Nanobody variants against 8-oxo-dGTP diphosphatase

The target is 8-oxo-dGTP diphosphatase: MSKVIHVAVGVILGQDGRILIARRPDHLHMGGRWEFPGGKVEAGESVQDALTRELREEIAIEVQAVQPLTEIRHEYPEKTVFLDTWWVTSFSGEPSGLEGQETRWVGREELDSYQFPDANQAIIEAIHKSEVAG

The starting nanobody, numbered sequentially along the chain: QVQLVESGGGLVQPGGSLRLSCAASGSISSDFNMGWYRQAPGEQRESVASMSSTGGTNYADSVKGRFTISRDNAKNTVALQMNSLKPEDTAVYYCHAGLSFYGIDLSYWGQGTQVTVSS

A model of the two together, with the target as the first chain:
Amino acid sequence: MSKVIHVAVGVILGQDGRILIARRPDHLHMGGRWEFPGGKVEAGESVQDALTRELREEIAIEVQAVQPLTEIRHEYPEKTVFLDTWWVTSFSGEPSGLEGQETRWVGREELDSYQFPDANQAIIEAIHKSEVAG
Amino acid sequence: QVQLVESGGGLVQPGGSLRLSCAASGSISSDFNMGWYRQAPGEQRESVASMSSTGGTNYADSVKGRFTISRDNAKNTVALQMNSLKPEDTAVYYCHAGLSFYGIDLSYWGQGTQVTVSS
Repeated sequence: MSKVIHVAVGVILGQDGRILIARRPDHLHMGGRWEFPGGKVEAGESVQDALTRELREEIAIEVQAVQPLTEIRHEYPEKTVFLDTWWVTSFSGEPSGLEGQETRWVGREELDSYQFPDANQAIIEAIHKSEVAG
Repeated sequence: QVQLVESGGGLVQPGGSLRLSCAASGSISSDFNMGWYRQAPGEQRESVASMSSTGGTNYADSVKGRFTISRDNAKNTVALQMNSLKPEDTAVYYCHAGLSFYGIDLSYWGQGTQVTVSS
């Protein structure tokens, strides 16, 4: 059976128009590449609630406003990963890698100089096409 | 199913060399960490060598200086050059590809190839 795993992904927009990216110290995670923060949507949970929970737990921010950015389906054997990707346009708190992540604010034009997983490349393309601005 | 196809196993005298190769299907992207594990009869499978997509390597202490892992991301292949082989290197060697992201763990194994070092 093919299993669909629903993932909430946050593209976090700072007031200066920069975007938050993260990298975990575990070289097996994302192949040691950069990521947009997020995590699985749990049973009975909305994607917005999952995003709020994940970002609080991972990077110490409280989400205040979101809007849709893109939806990406990526196929693996026996699994489909559904990246349900949202702009985080308002939040409180200072981002901090609570699970040991390195966090970095980067300009939209700088995203192409960072290594992201193949599954995240479509997110970068969507960011470049989006009219949402900081 | 992802397929990992190993080659290069066989019988070799102590002090000899073998080169293992593993070809991955196109569904394994360049993001995957790839490597080799081995299992001798009655023992647990143990990590031998691994390489991340960004080139970081890790080796078991028992093989450092004798084994070299290499990788061609464009061809989705990983190889293990095994020099100065010893009888304790006798095992089934498995190719492995792994990736963790967003709480999801992907782990794929080859069927294994026998390496026998005669004493």

All structures and outcomes here come from comparing predicted complexes, and none is measured.

S100N changes a CDR3 serine that only grazes the target's His29 and Met30. The variant ranks about level with the parent, the starting design, and is set aside. Asn100 finds no lasting contact, so one small polar residue seems to do as little here as another.

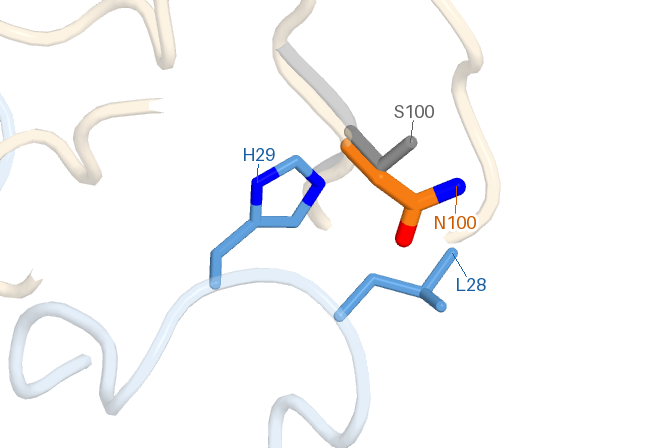
S100N near the target's Leu28 and His29, with the old side chain gray, the new one orange and target residues blue. Throughout, dashed lines are the polar contacts of just the one model drawn; only those that persist from model to model count as bonds in the text.

T54L and L99Q come together. Thr54 in CDR2 lightly touches the target's Gly31 and Arg33, and Leu99 in CDR3 brushes its Met30 and Tyr76. The calculation shows no clear preference, and the parent stays. Leu54 rests against the target's Gly32, Arg33 and Gln115, while Gln99 makes little contact. In CDR1, Ser29 gains a hydrogen bond to the target's Asp118, but Asp31 loses its salt bridge to Arg33, so gains and losses may cancel.

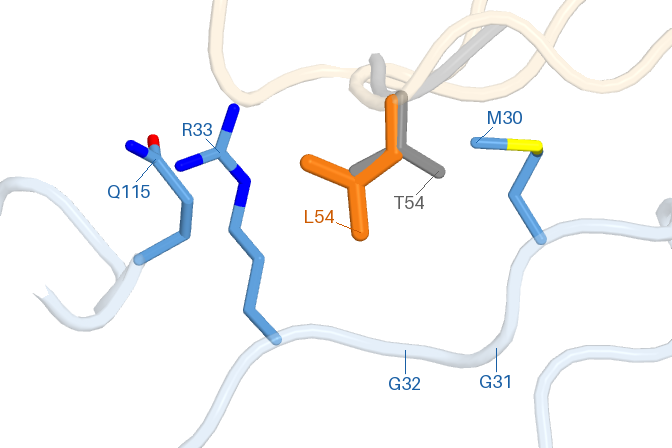
T54L with the target's Met30, Gly31, Gly32, Arg33 and Gln115.

Y102W enlarges a CDR3 tyrosine that sits in a pocket formed by the target's Val7, Val9, Gly38, Gly39 and Leu83 and hydrogen bonds to the backbone of Phe36. The modelled interface deteriorates sharply. Trp102 keeps the packing partners and adds Met30, but its hydrogen bond goes to Gly38, and the binder's Gly103 loses its backbone bond to the target's Lys40. The larger ring probably fits only by displacing the loop.

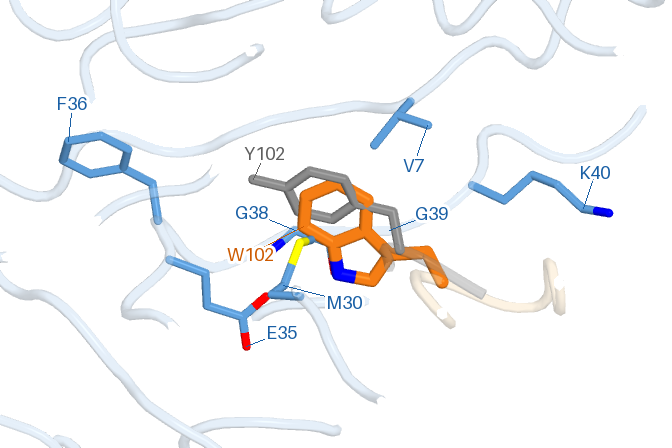
Y102W among the target's Val7, Met30, Glu35, Phe36 and Gly38 to Lys40.

F32Q replaces a CDR1 phenylalanine that lies against the target's Tyr76. The edit is computed to be unfavorable. Gln32 has no steady partner, which suggests that Tyr76 is better served by an aromatic neighbor than by a flexible amide.

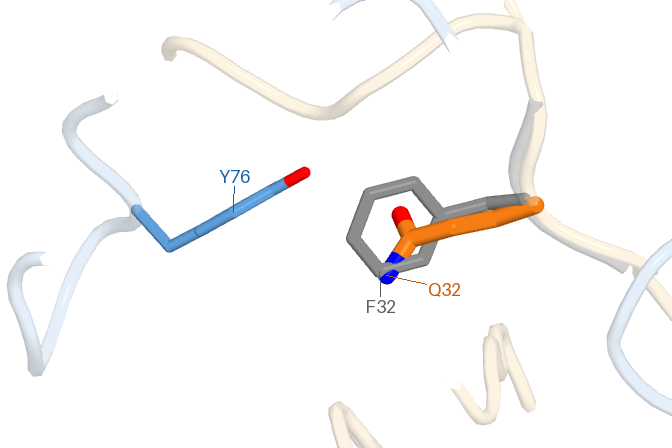
F32Q beside the target's Tyr76.

Y102R puts a positive charge in place of the ring that contacts the target's valines and Leu83. This variant is strongly disfavored by the calculation. Arg102 forms salt bridges with the target's Glu35 and Glu58, but lies near Arg24 and gives up Val9 and Leu83. The pose shifts, parting the binder's Phe101 from Val81 and its Gly103 from Lys40. The salt bridges apparently cannot pay for enclosing a charge and disturbing the loop.

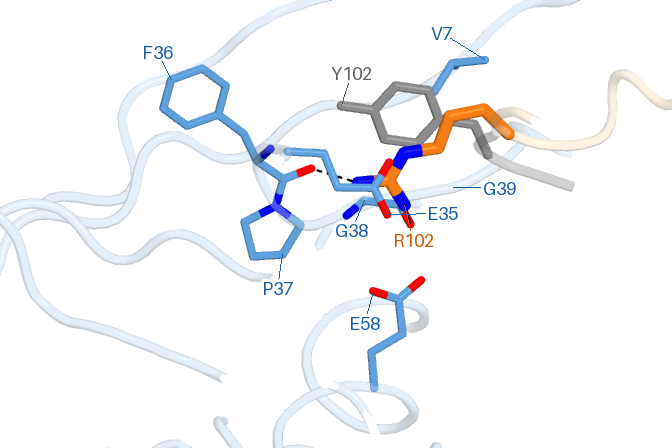
Y102R with the target's Val7, Glu35 to Gly39, and Glu58.

S53R and Y102F alter a CDR2 serine in marginal contact with the target's Gly31 and Arg33, and remove the tyrosine hydroxyl from the pocket where it bonds to Phe36. The pair ranks lower than the parent. Phe102 retains the packing without the hydrogen bond, and Arg53 sits close to the like charge of the target's Arg33. The missing bond, the repulsion or both could be responsible.

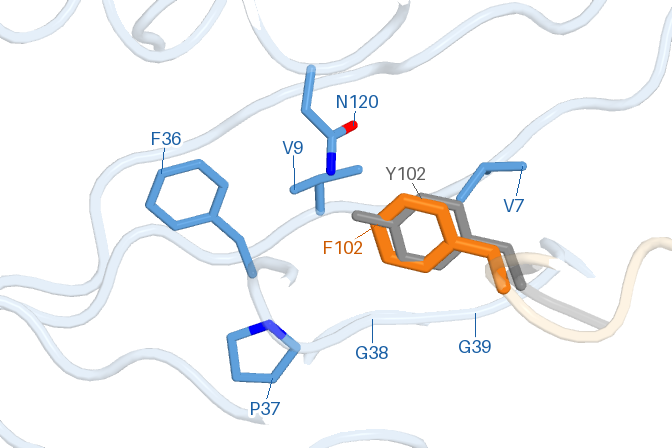
Y102F with the target's Val7, Val9, Phe36 to Gly39, and Asn120.

G103S and I104K change adjacent CDR3 residues. Gly103 bonds through its backbone to the target's Lys40, and Ile104 nestles against Ile5, Lys40 and Val81. The variant ranks far lower. Its placement on the target is too uncertain for new contacts to be read. Serine may restrict a turn that suits glycine, and lysine would bring charge to a hydrophobic patch near the target's own lysines, but the two effects cannot be separated.

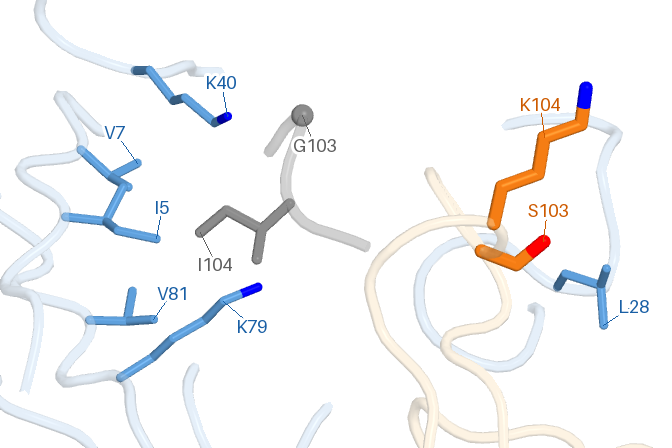
G103S and I104K laid onto the parent's pose, near the target's Ile5, Val7, Leu28, Lys40, Lys79 and Val81.

Y102M offers a flexible hydrophobic chain to the target pocket that holds tyrosine between Val7, Val9, the glycines and Leu83. The calculation disfavors it. Met102 packs only against Val7, and the binder's Phe101 trades the target's Val81 for Pro117. Hydrophobicity alone seems insufficient, since methionine neither covers the pocket nor bonds to its polar groups.

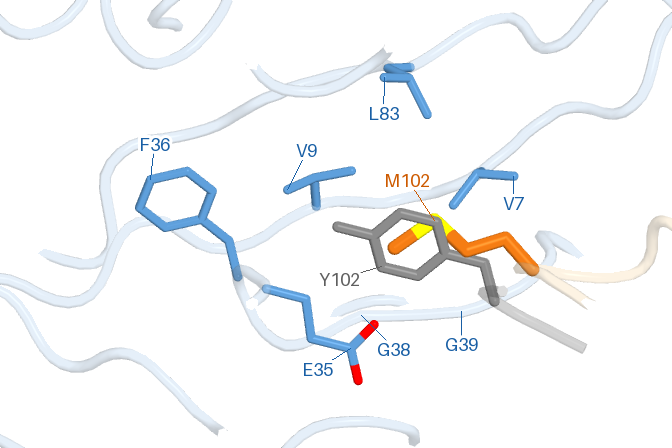
Y102M among the target's Val7, Val9, Glu35, Phe36, Gly38, Gly39 and Leu83.

D31R and Y102N combine a CDR1 charge reversal with a smaller pocket residue. Asp31 forms a salt bridge with the target's Arg33, touches Pro117 and bonds to the backbone of Asp118, despite their shared charge, while Tyr102 spans the pocket from Val7 to Leu83. The modelled interface is about as good as before, and the parent is retained. In a shifted pose, Arg31 pairs with Asp118, and Asn102 touches Leu83 and hydrogen bonds to Glu35 and Asn120. The binder's Phe101 and Ile104 pick up packing, which may offset the missing ring. The Gly103 bond to Lys40 disappears here too, so its loss need not be costly. Neither edit can be called harmless alone.

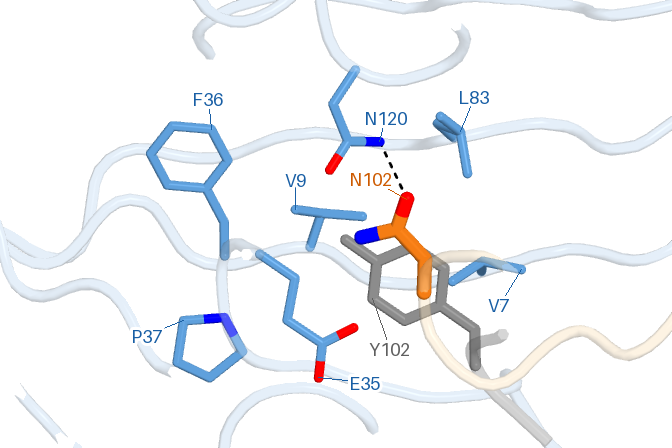
Y102N with the target's Val7, Val9, Glu35 to Pro37, Leu83 and Asn120.

N33L changes a CDR1 asparagine that just reaches the target's Leu28. The ranking hardly moves, and the edit is dropped. Leu33 does lie against the target's Leu28 and His29, but packing on this loop may bury too little to matter.

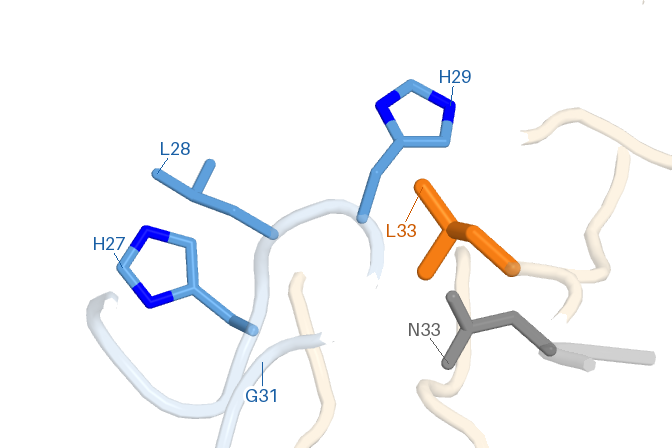
N33L near the target's His27, Leu28, His29 and Gly31.

I104T and Y108T place threonines in CDR3, where Ile104 covers the target's Ile5, Lys40 and Val81 and Tyr108 leans on Pro77. Together they are computed to be unfavorable. Thr104 only skims the surface and Thr108 loses steady contact, although the binder's Phe101 gains the target's Leu83 and Pro117. Lost nonpolar packing is the likely cause, with each edit's share unknown.

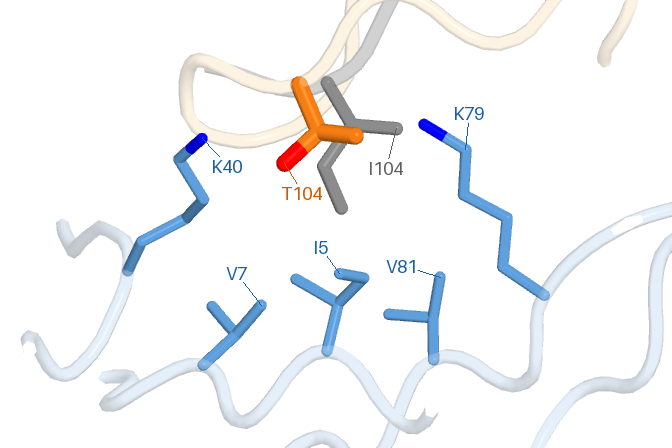
I104T with the target's Ile5, Val7, Lys40, Lys79 and Val81.

S29P and S100Y replace serines with little contact, Ser29 near the target's Asp118 and Ser100 near its His29 and Met30. The result is neither favored nor disfavored, so the parent stands. Pro29 meets the target's Tyr76 and Pro77, whereas Tyr100 merely grazes Met30. The binder's Phe101 gains packing, but its Asp31 exchanges the Arg33 salt bridge for a backbone hydrogen bond, perhaps leaving no net benefit.

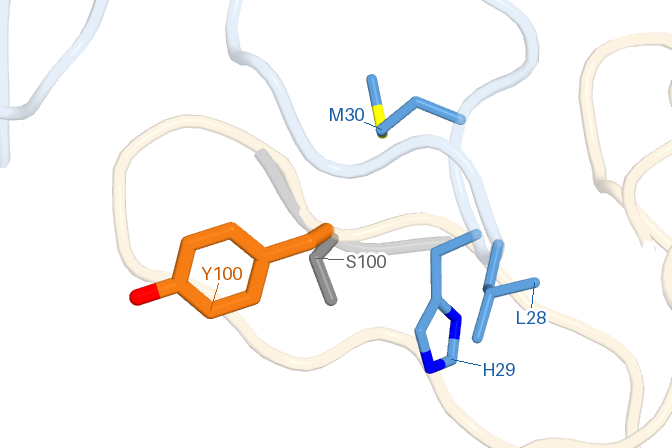
S100Y beside the target's Leu28, His29 and Met30.

L99F introduces a ring where leucine falls short of firm contact with the target's Met30 and Tyr76. The edit is favored by the calculation, and this variant becomes the parent. Phe99 packs against the target's Tyr76 and Pro117, which glutamine at this position only brushed. The binder's Asn58 also gains contact with Leu28, and its Tyr102 with Phe36. A broad, rigid ring probably fills space that the smaller side chains leave open.

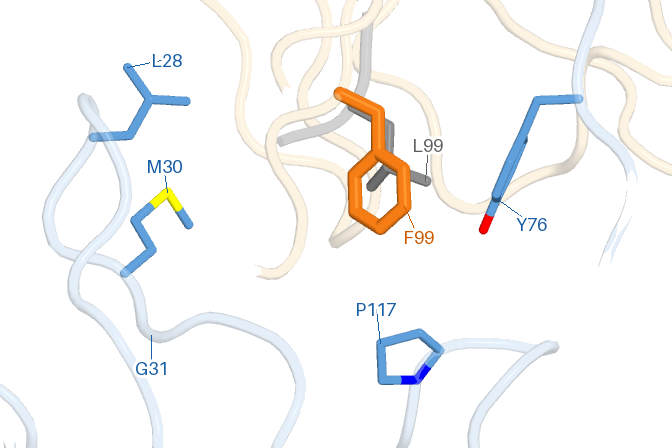
L99F among the target's Leu28, Met30, Gly31, Tyr76 and Pro117.

T54L is now tried alone on the parent carrying Phe99, where Thr54 hydrogen bonds to the backbone of the target's Gly31 and touches Gly32. It ranks much the same and is not adopted. Leu54 gives up that bond for packing against Arg33 and Gln115, while the binder's Ser53 gains a hydrogen bond to Arg33. The exchange appears to be roughly even.

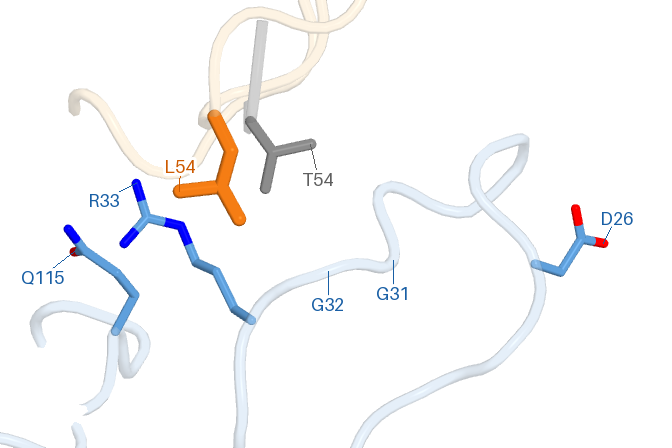
T54L with the target's Asp26, Gly31, Gly32, Arg33 and Gln115.

T54L and S100R are made together on the same parent, in which Thr54 holds the target's Gly31 and Gly32 and Ser100 has no persistent partner. The modelled interface improves, and both edits are kept. Leu54 lies against Gly32 and Arg33. Arg100 packs against the target's Leu28 and makes backbone-to-backbone hydrogen bonds with Leu28 and Met30. The binder's Asn33 and Ser53 add hydrogen bonds to His27, Gly31 and Arg33, while the Asn58 and Tyr102 contacts that came with L99F fade. Because T54L alone changes little, the gain probably comes from S100R, by itself or with Leu54. Arginine forms no salt bridge, so it may act by seating CDR3 against this loop, which asparagine and tyrosine did not do on the earlier parent.

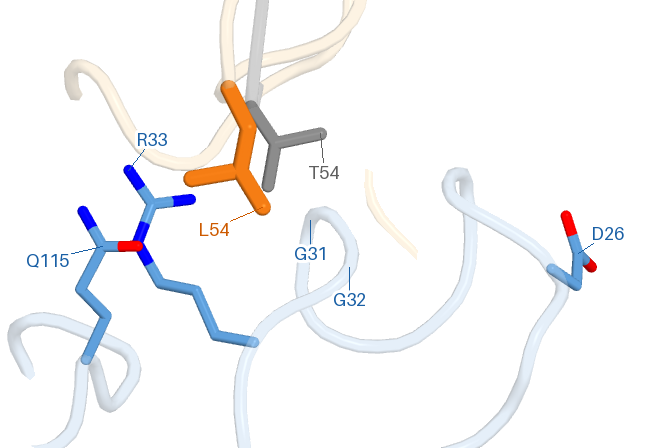
T54L, from the variant with S100R, near the target's Asp26, Gly31, Gly32, Arg33 and Gln115.

The best design carries T54L, L99F and S100R, ranks far higher than the start and has a confidently predicted interface: QVQLVESGGGLVQPGGSLRLSCAASGSISSDFNMGWYRQAPGEQRESVASMSSLGGTNYADSVKGRFTISRDNAKNTVALQMNSLKPEDTAVYYCHAGFRFYGIDLSYWGQGTQVTVSS

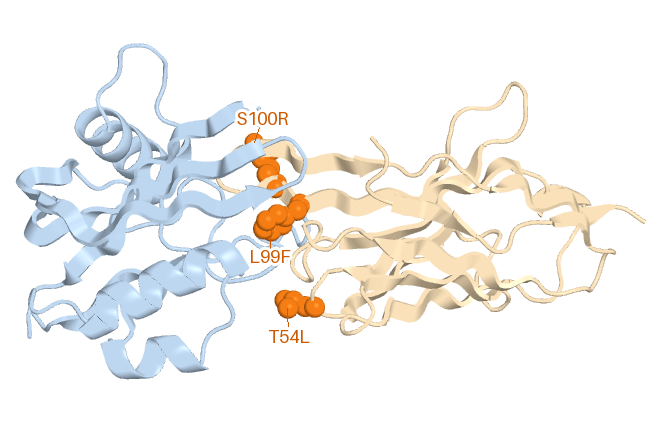
The whole final complex, with the target pale blue, the binder pale orange and side chains that differ from the start as orange spheres.

The predictions favor a binder anchored by CDR3. Tyrosine suits position 102, where its ring fits the target's Val7, Val9 and Leu83 and its hydroxyl reaches polar partners. Tryptophan, arginine and methionine are disfavored there, phenylalanine is disfavored together with S53R, and asparagine breaks even only in a shifted pose with D31R. Around the target's Tyr76 and Pro117, the models favor phenylalanines at binder positions 32 and 99, alongside the untested Phe101. Gly103, Ile104 and Tyr108 are best kept, since paired edits introducing polar or charged residues there rank lower.

Along the target's loop from His27 to Arg33, the calculation favors Arg100 and the hydrogen bonds that accompany it, seen with Leu54 present. Leucine at binder position 33 or 54 brings no clear predicted gain alone. The changes to avoid are those that crowd the pocket or put a charge in it, strip nonpolar cover from the target's Tyr76 or its Ile5 and Val81 patch, or possibly set another positive charge beside its Arg33.